Biochemist: The target is pyridoxamine 5'-phosphate oxidase from Hyphomicrobiales, or possibly one domain of it, and the binder is a nanobody.

Target sequence: MDDFHTKRMILEFLRKHTLAVIATCHRNGTPEAATVDFSVRDNLEIVFSTFKDTRKFDNLAERPGVAFVIGWNDNITVQYEGEATRVPAADIEQYQEAYLNSVPADREFIERGAVMFKATPRWIRYSDFNKEPPELIKIQF

Starting nanobody: QVQLQESGGGLVQPGGSLRLSCAASGTDIEFNAMGWYRQAPGKERELVASISGIGHTGYAESVEGRFTISRDNVKNTLYLQMNSLKPEDTAMYYCRDYVYNSWGQGTQVTVSS

Where is the site?

Structural biologist: On the target, it spans R15 to L19, the strand from T35 to D37, the loop residues W72 and N73, and a mostly helical stretch from N101 to F109. Numbering is sequential along each chain, so it follows no antibody scheme. The structures and their effects on binding are presumably reasonable guesses from a prediction model, and none is a measurement.

Biochemist: Each variant is compared with the baseline, the best design so far. What happens with F31V in the nanobody's CDR1, plus H56N and G58D in CDR2?

Structural biologist: A large predicted loss, with no reliable placement on the target. In the baseline, binder F31 rests against target L19 and W72, while binder H56 hydrogen-bonds to D37 and D106 and lies against F109. Smaller side chains may not reach these partners, and the new aspartate could repel target E108.

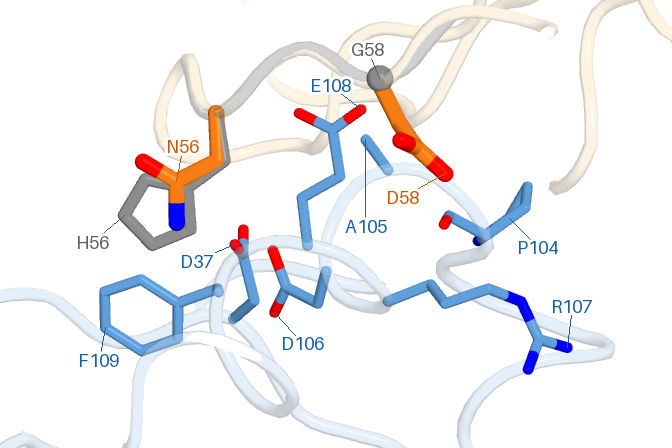
H56N and G58D laid onto the baseline pose near target D37, D106, E108 and F109, with old side chains gray, new ones orange and target residues blue. Throughout, dashed lines are the polar contacts of just the one model drawn; the text goes by what most predictions agree on, which may be fewer bonds.

Biochemist: What about T57P and Y59S in CDR2, with V99Y in CDR3?

Structural biologist: They are predicted to diminish binding sharply, and the binding mode becomes uncertain. Binder T57 and Y59 have little contact to lose, but proline may distort CDR2. Tyrosine could also be too bulky where V99 meets target K16.

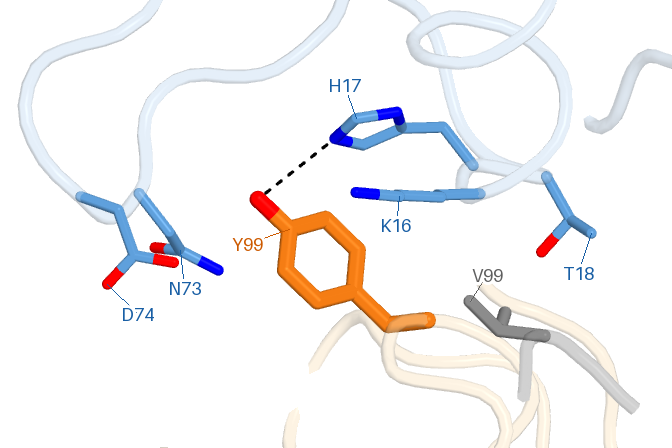
V99Y with target K16, H17, T18 and N73.

Biochemist: And G53A and Y59H in CDR2, with Y98F in CDR3?

Structural biologist: That is a predicted gain, and it becomes the baseline. Binder A53 keeps the backbone hydrogen bond to target D37 and adds a methyl against L19, while neighbouring I54 trades L19 for V36. Binder F98 stays against target P104, and H59 only brushes E108. The small hydrophobic addition plausibly helps, though the three substitutions cannot be separated.

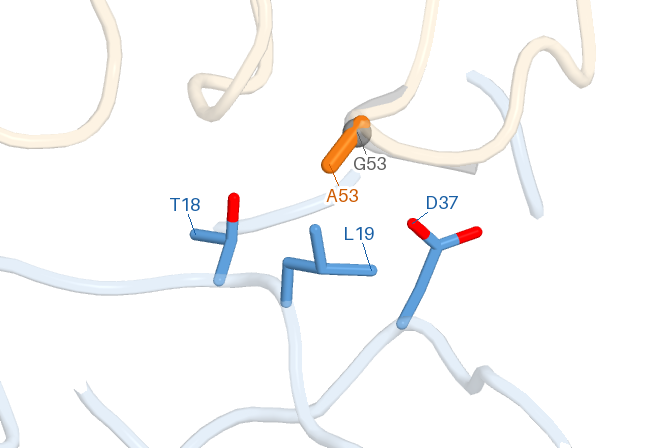
G53A with target T18, L19 and D37.

Biochemist: How does S52Y in CDR2 fare with F98Q and V99E in CDR3?

Structural biologist: The predicted loss is large, and no convincing complex forms. Binder S52 hydrogen-bonds to target D37, and tyrosine probably cannot do so from the same space. The CDR3 substitutions put polar groups where hydrophobic ones touch target P104 and K16. Even a possible charge attraction to K16 does not rescue the combination.

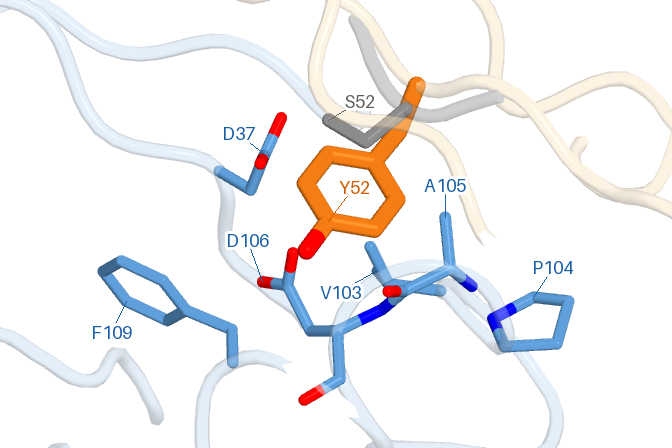
S52Y laid onto the baseline pose near target D37, V103, D106 and F109.

Biochemist: What does A33S in CDR1 do alone?

Structural biologist: It is predicted to boost binding, so it joins the baseline. Binder A33 has a backbone hydrogen bond to target T18, whereas serine bonds to the backbone of target S102. This gain belongs to one substitution, presumably because a hydroxyl supplies a polar partner while adding little bulk.

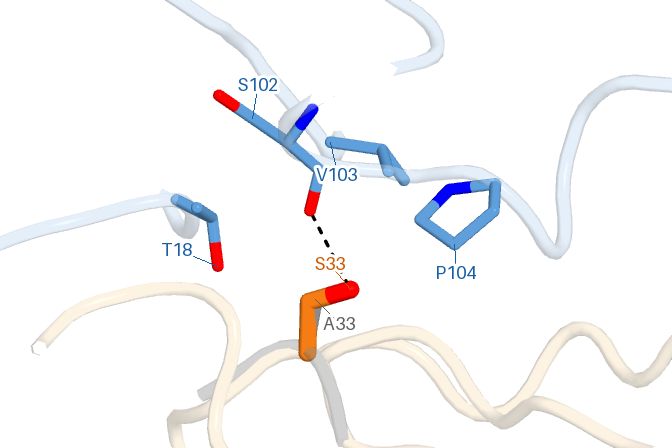
A33S with target T18, S102, V103 and P104.

Biochemist: Now take S33V, S52N and Y100E, one in each CDR.

Structural biologist: Predicted binding falls steeply, without a dependable pose. Valine lacks the hydroxyl that reaches target S102, and asparagine may be too long to copy serine's bond to target D37. Glutamate also replaces a ring lying against target K16. Any of these could contribute.

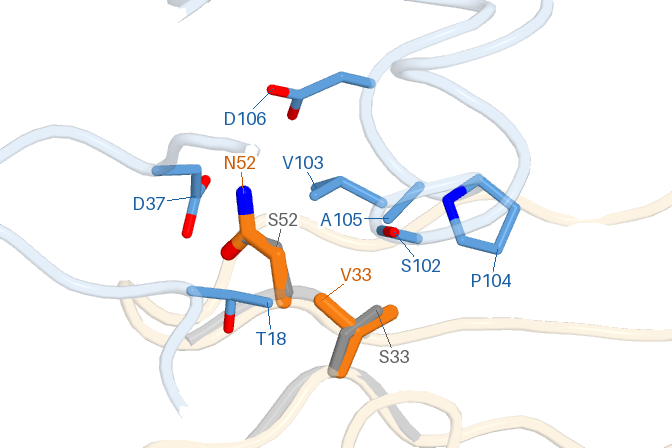
S52N and S33V laid onto the baseline pose near target T18, D37 and S102.

Biochemist: What comes of F31L, I54Q and Y100H, again one per CDR?

Structural biologist: A predicted gain, and all three are carried forward. Binder I54 lies along target T35 to D37, with a backbone hydrogen bond to D37. Glutamine keeps that bond and adds bonds to the T35 side chain and the backbone of T35 and D37. An amide suits an exposed strand because it both donates and accepts hydrogen bonds.

Binder F31 only grazes the target by this stage, and L31 restores a backbone bond to T18. H100 gives up the contact with target K16, but binder D28 now bonds to N73 and V99 reaches T18. Glutamine is an attractive explanation, though it is not tested alone.

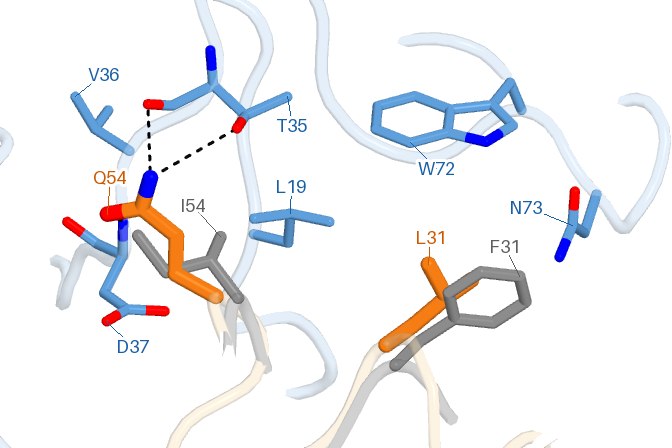
I54Q and F31L with target L19, T35, V36, D37 and W72.

Biochemist: Suppose CDR2 takes S52G, A53G and H56S.

Structural biologist: That brings a large predicted loss and no settled orientation. It removes the serine hydroxyl and histidine ring that bond to target D37, along with the methyl against L19. Adjacent glycines probably loosen the loop too.

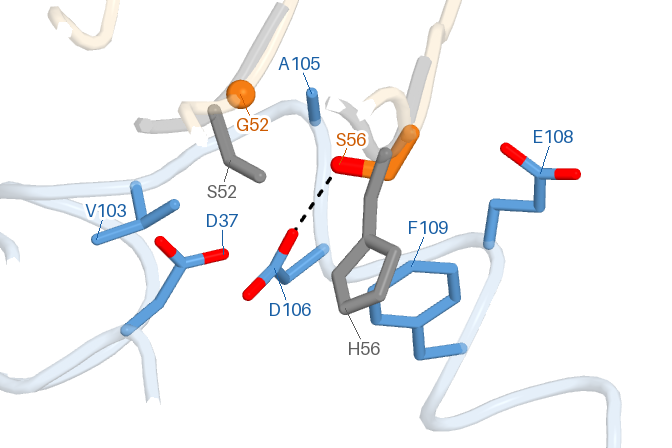
H56S and S52G with target D37, D106 and F109.

Biochemist: How about D28S in CDR1, T57V in CDR2 and F98Y in CDR3?

Structural biologist: These are predicted to diminish binding, though not drastically. Binder S28 loses the hydrogen bond to target N73, and V57 remains as peripheral as threonine. Y98 touches target S102 as well as P104, but framework L47 loses P104. The extra contact apparently does not make up for what goes missing.

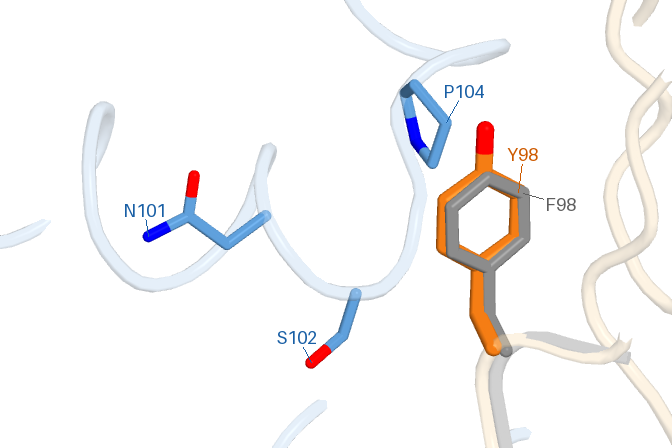
F98Y with target N101, S102 and P104.

Biochemist: And D28N and S33T in CDR1, with S50A in CDR2?

Structural biologist: Conservative as they look, the predicted loss is large. Binder T33 keeps the bond to target S102 and adds contact with P104, but N28 no longer holds N73. A50 still sits against target P104 and A105, without serine's hydroxyl to bond to the A105 backbone.

Elsewhere, binder L31 loses its bond to T18, and Q54 loses those to the backbone of T35 and D37, although it gains another with D37. This suggests that small changes can shift the fit across the interface.

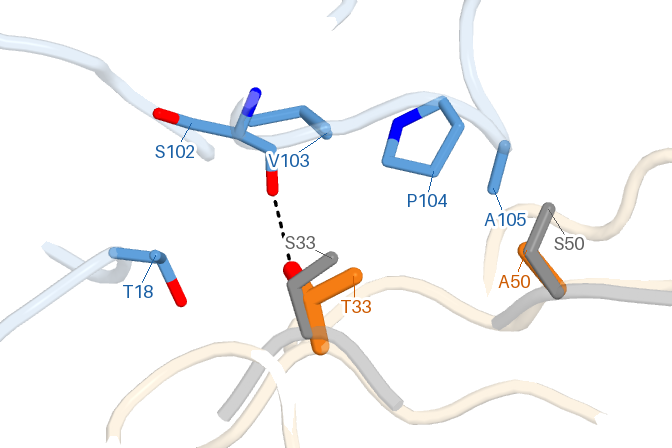
S33T and S50A with target S102, P104 and A105.

Biochemist: What is the effect of N32D in CDR1, with I51A and A53G in CDR2?

Structural biologist: Binding is predicted to drop sharply, and the placement is unreliable. Binder N32 and I51 scarcely meet the target, so their contacts explain little, though I51 may support the loop from within. Glycine again removes the methyl against target L19.

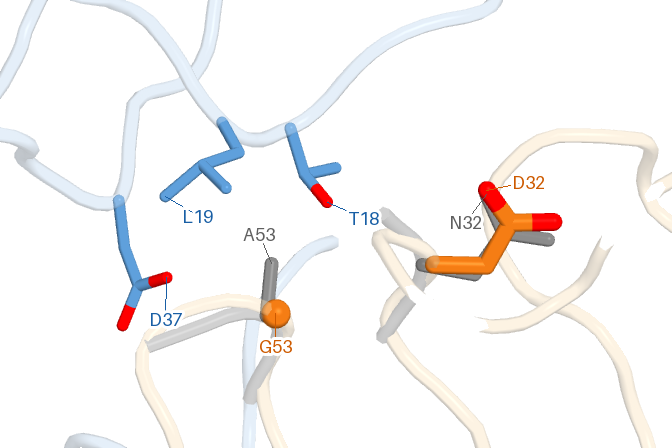
A53G and N32D with target T18, L19 and D37.

Biochemist: Then S50T, I51D and G58S, all in CDR2?

Structural biologist: A large predicted loss, with no trustworthy pose. Threonine keeps a hydroxyl, but its methyl may crowd target P104 and A105. Aspartate at binder position 51 could put a charge where the fold needs a hydrophobic group, and serine at 58 adds bulk near target A105 and E108.

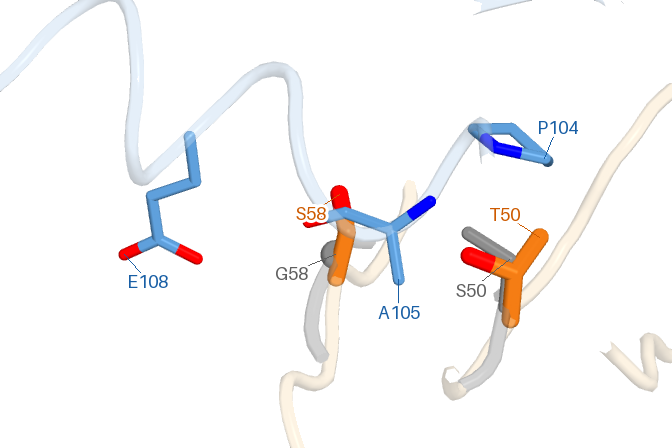
S50T and G58S with target P104, A105 and E108.

Biochemist: What does S50D do by itself?

Structural biologist: It is predicted to diminish binding greatly, enough to leave the pose unresolved. Binder S50 fits against target P104 and A105 and bonds to the A105 backbone. A carboxylate is larger, costly to bury and unable to donate a hydrogen bond, so it probably suits this spot poorly.

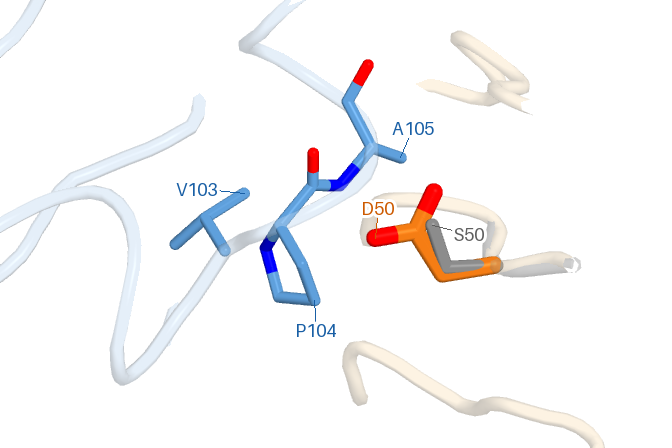
S50D laid onto the baseline pose near target V103, P104 and A105.

Biochemist: And S50K, together with L31G and S33D in CDR1?

Structural biologist: Here too the predicted loss is large and the arrangement uncertain. Both serines that bond to the target backbone, at S102 and A105, become charged residues that probably fit badly. Glycine may also loosen the binder backbone where it bonds to target T18.

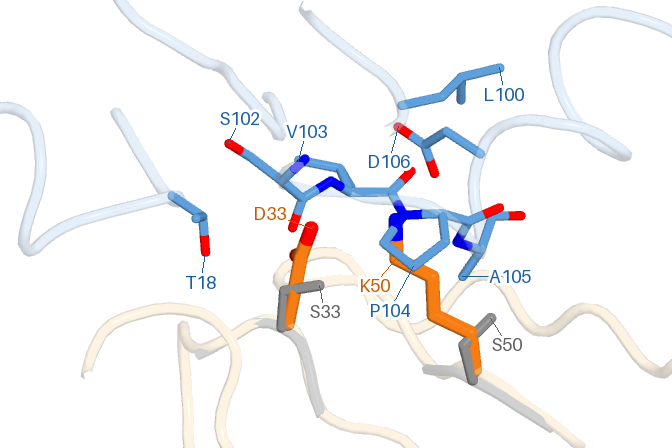
S50K and S33D laid onto the baseline pose near target S102, P104 and A105.

Biochemist: What about L31F in CDR1, with A53G and H56S in CDR2?

Structural biologist: The result is a large predicted loss. Binder F31 touches target L19 but loses the bond to T18, while G53 keeps its backbone bond to D37 and leaves L19. S56 still reaches target D106 and F109 but not D37, which suggests that histidine's value lies in bridging the aspartates. Binder D28 also releases N73, and Q54 loses its bonds to the backbone of T35 and D37.

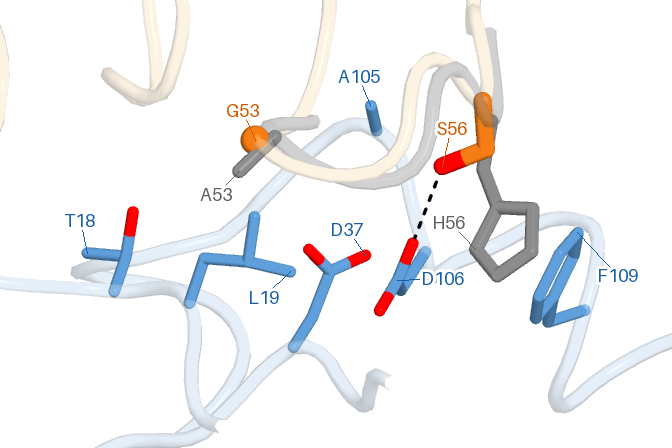
H56S and A53G with target L19, D37, D106 and F109.

Biochemist: And A53E alone, in CDR2?

Structural biologist: It is predicted to diminish binding severely, leaving no credible pose. Binder A53 lies against target L19 with its backbone bonded to D37. Glutamate would bring bulk and negative charge beside both a hydrophobic residue and another acid, a likely mismatch.

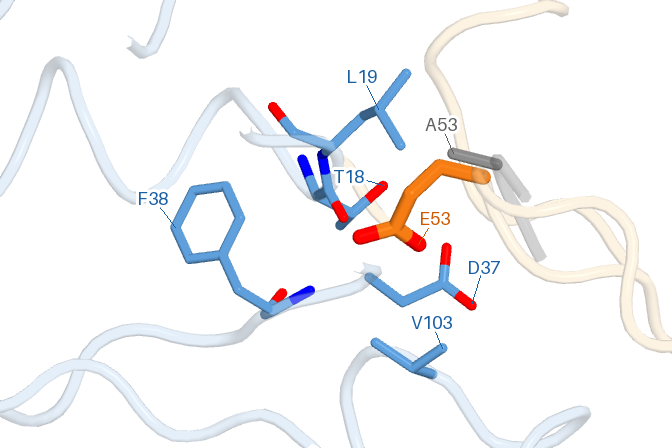
A53E laid onto the baseline pose near target T18, L19 and D37.

Biochemist: Which design is best overall?

Structural biologist: The one carrying F31L, A33S, G53A, I54Q, Y59H, Y98F and Y100H. It shows a large predicted gain over the start, with moderate confidence in its modelled interface.

Final nanobody: QVQLQESGGGLVQPGGSLRLSCAASGTDIELNSMGWYRQAPGKERELVASISAQGHTGHAESVEGRFTISRDNVKNTLYLQMNSLKPEDTAMYYCRDFVHNSWGQGTQVTVSS

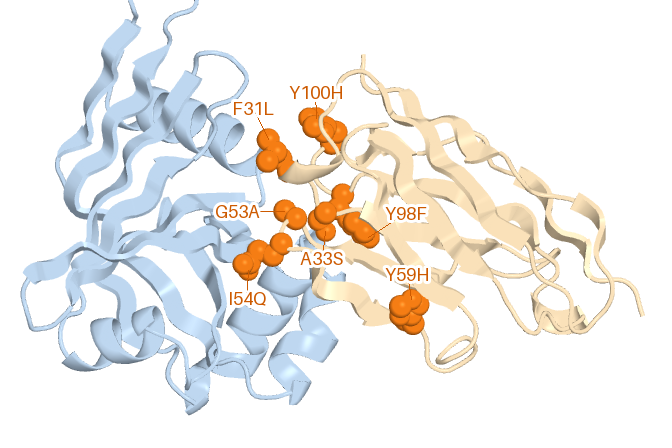
The final complex, with the target pale blue, the binder pale orange and side chains that differ from the start as orange spheres.

Biochemist: So what does this target want from a binder?

Structural biologist: The predictions favor a CDR2 built around target D37: serine at binder position 52, alanine at 53 against L19, glutamine at 54 along the strand, and histidine at 56 bridging D37 and D106 beside F109. They favor small hydroxyl side chains at 33 and 50, where serines bond to the target backbone at S102 and A105.

Around these, binder L47 and F98 cover target P104, V99 meets K16 and T18, the L31 backbone bonds to T18, and D28 bonds to N73. Most of these preferences are inferred from combined substitutions, with the benefit of S33 the only gain isolated.

The clearest thing to avoid is an acidic side chain at 50 or 53, since either alone gives a large predicted loss. More tentatively, the predictions disfavor changing the size of 52, shortening 56, returning 53 to glycine, or replacing the isoleucine at 51.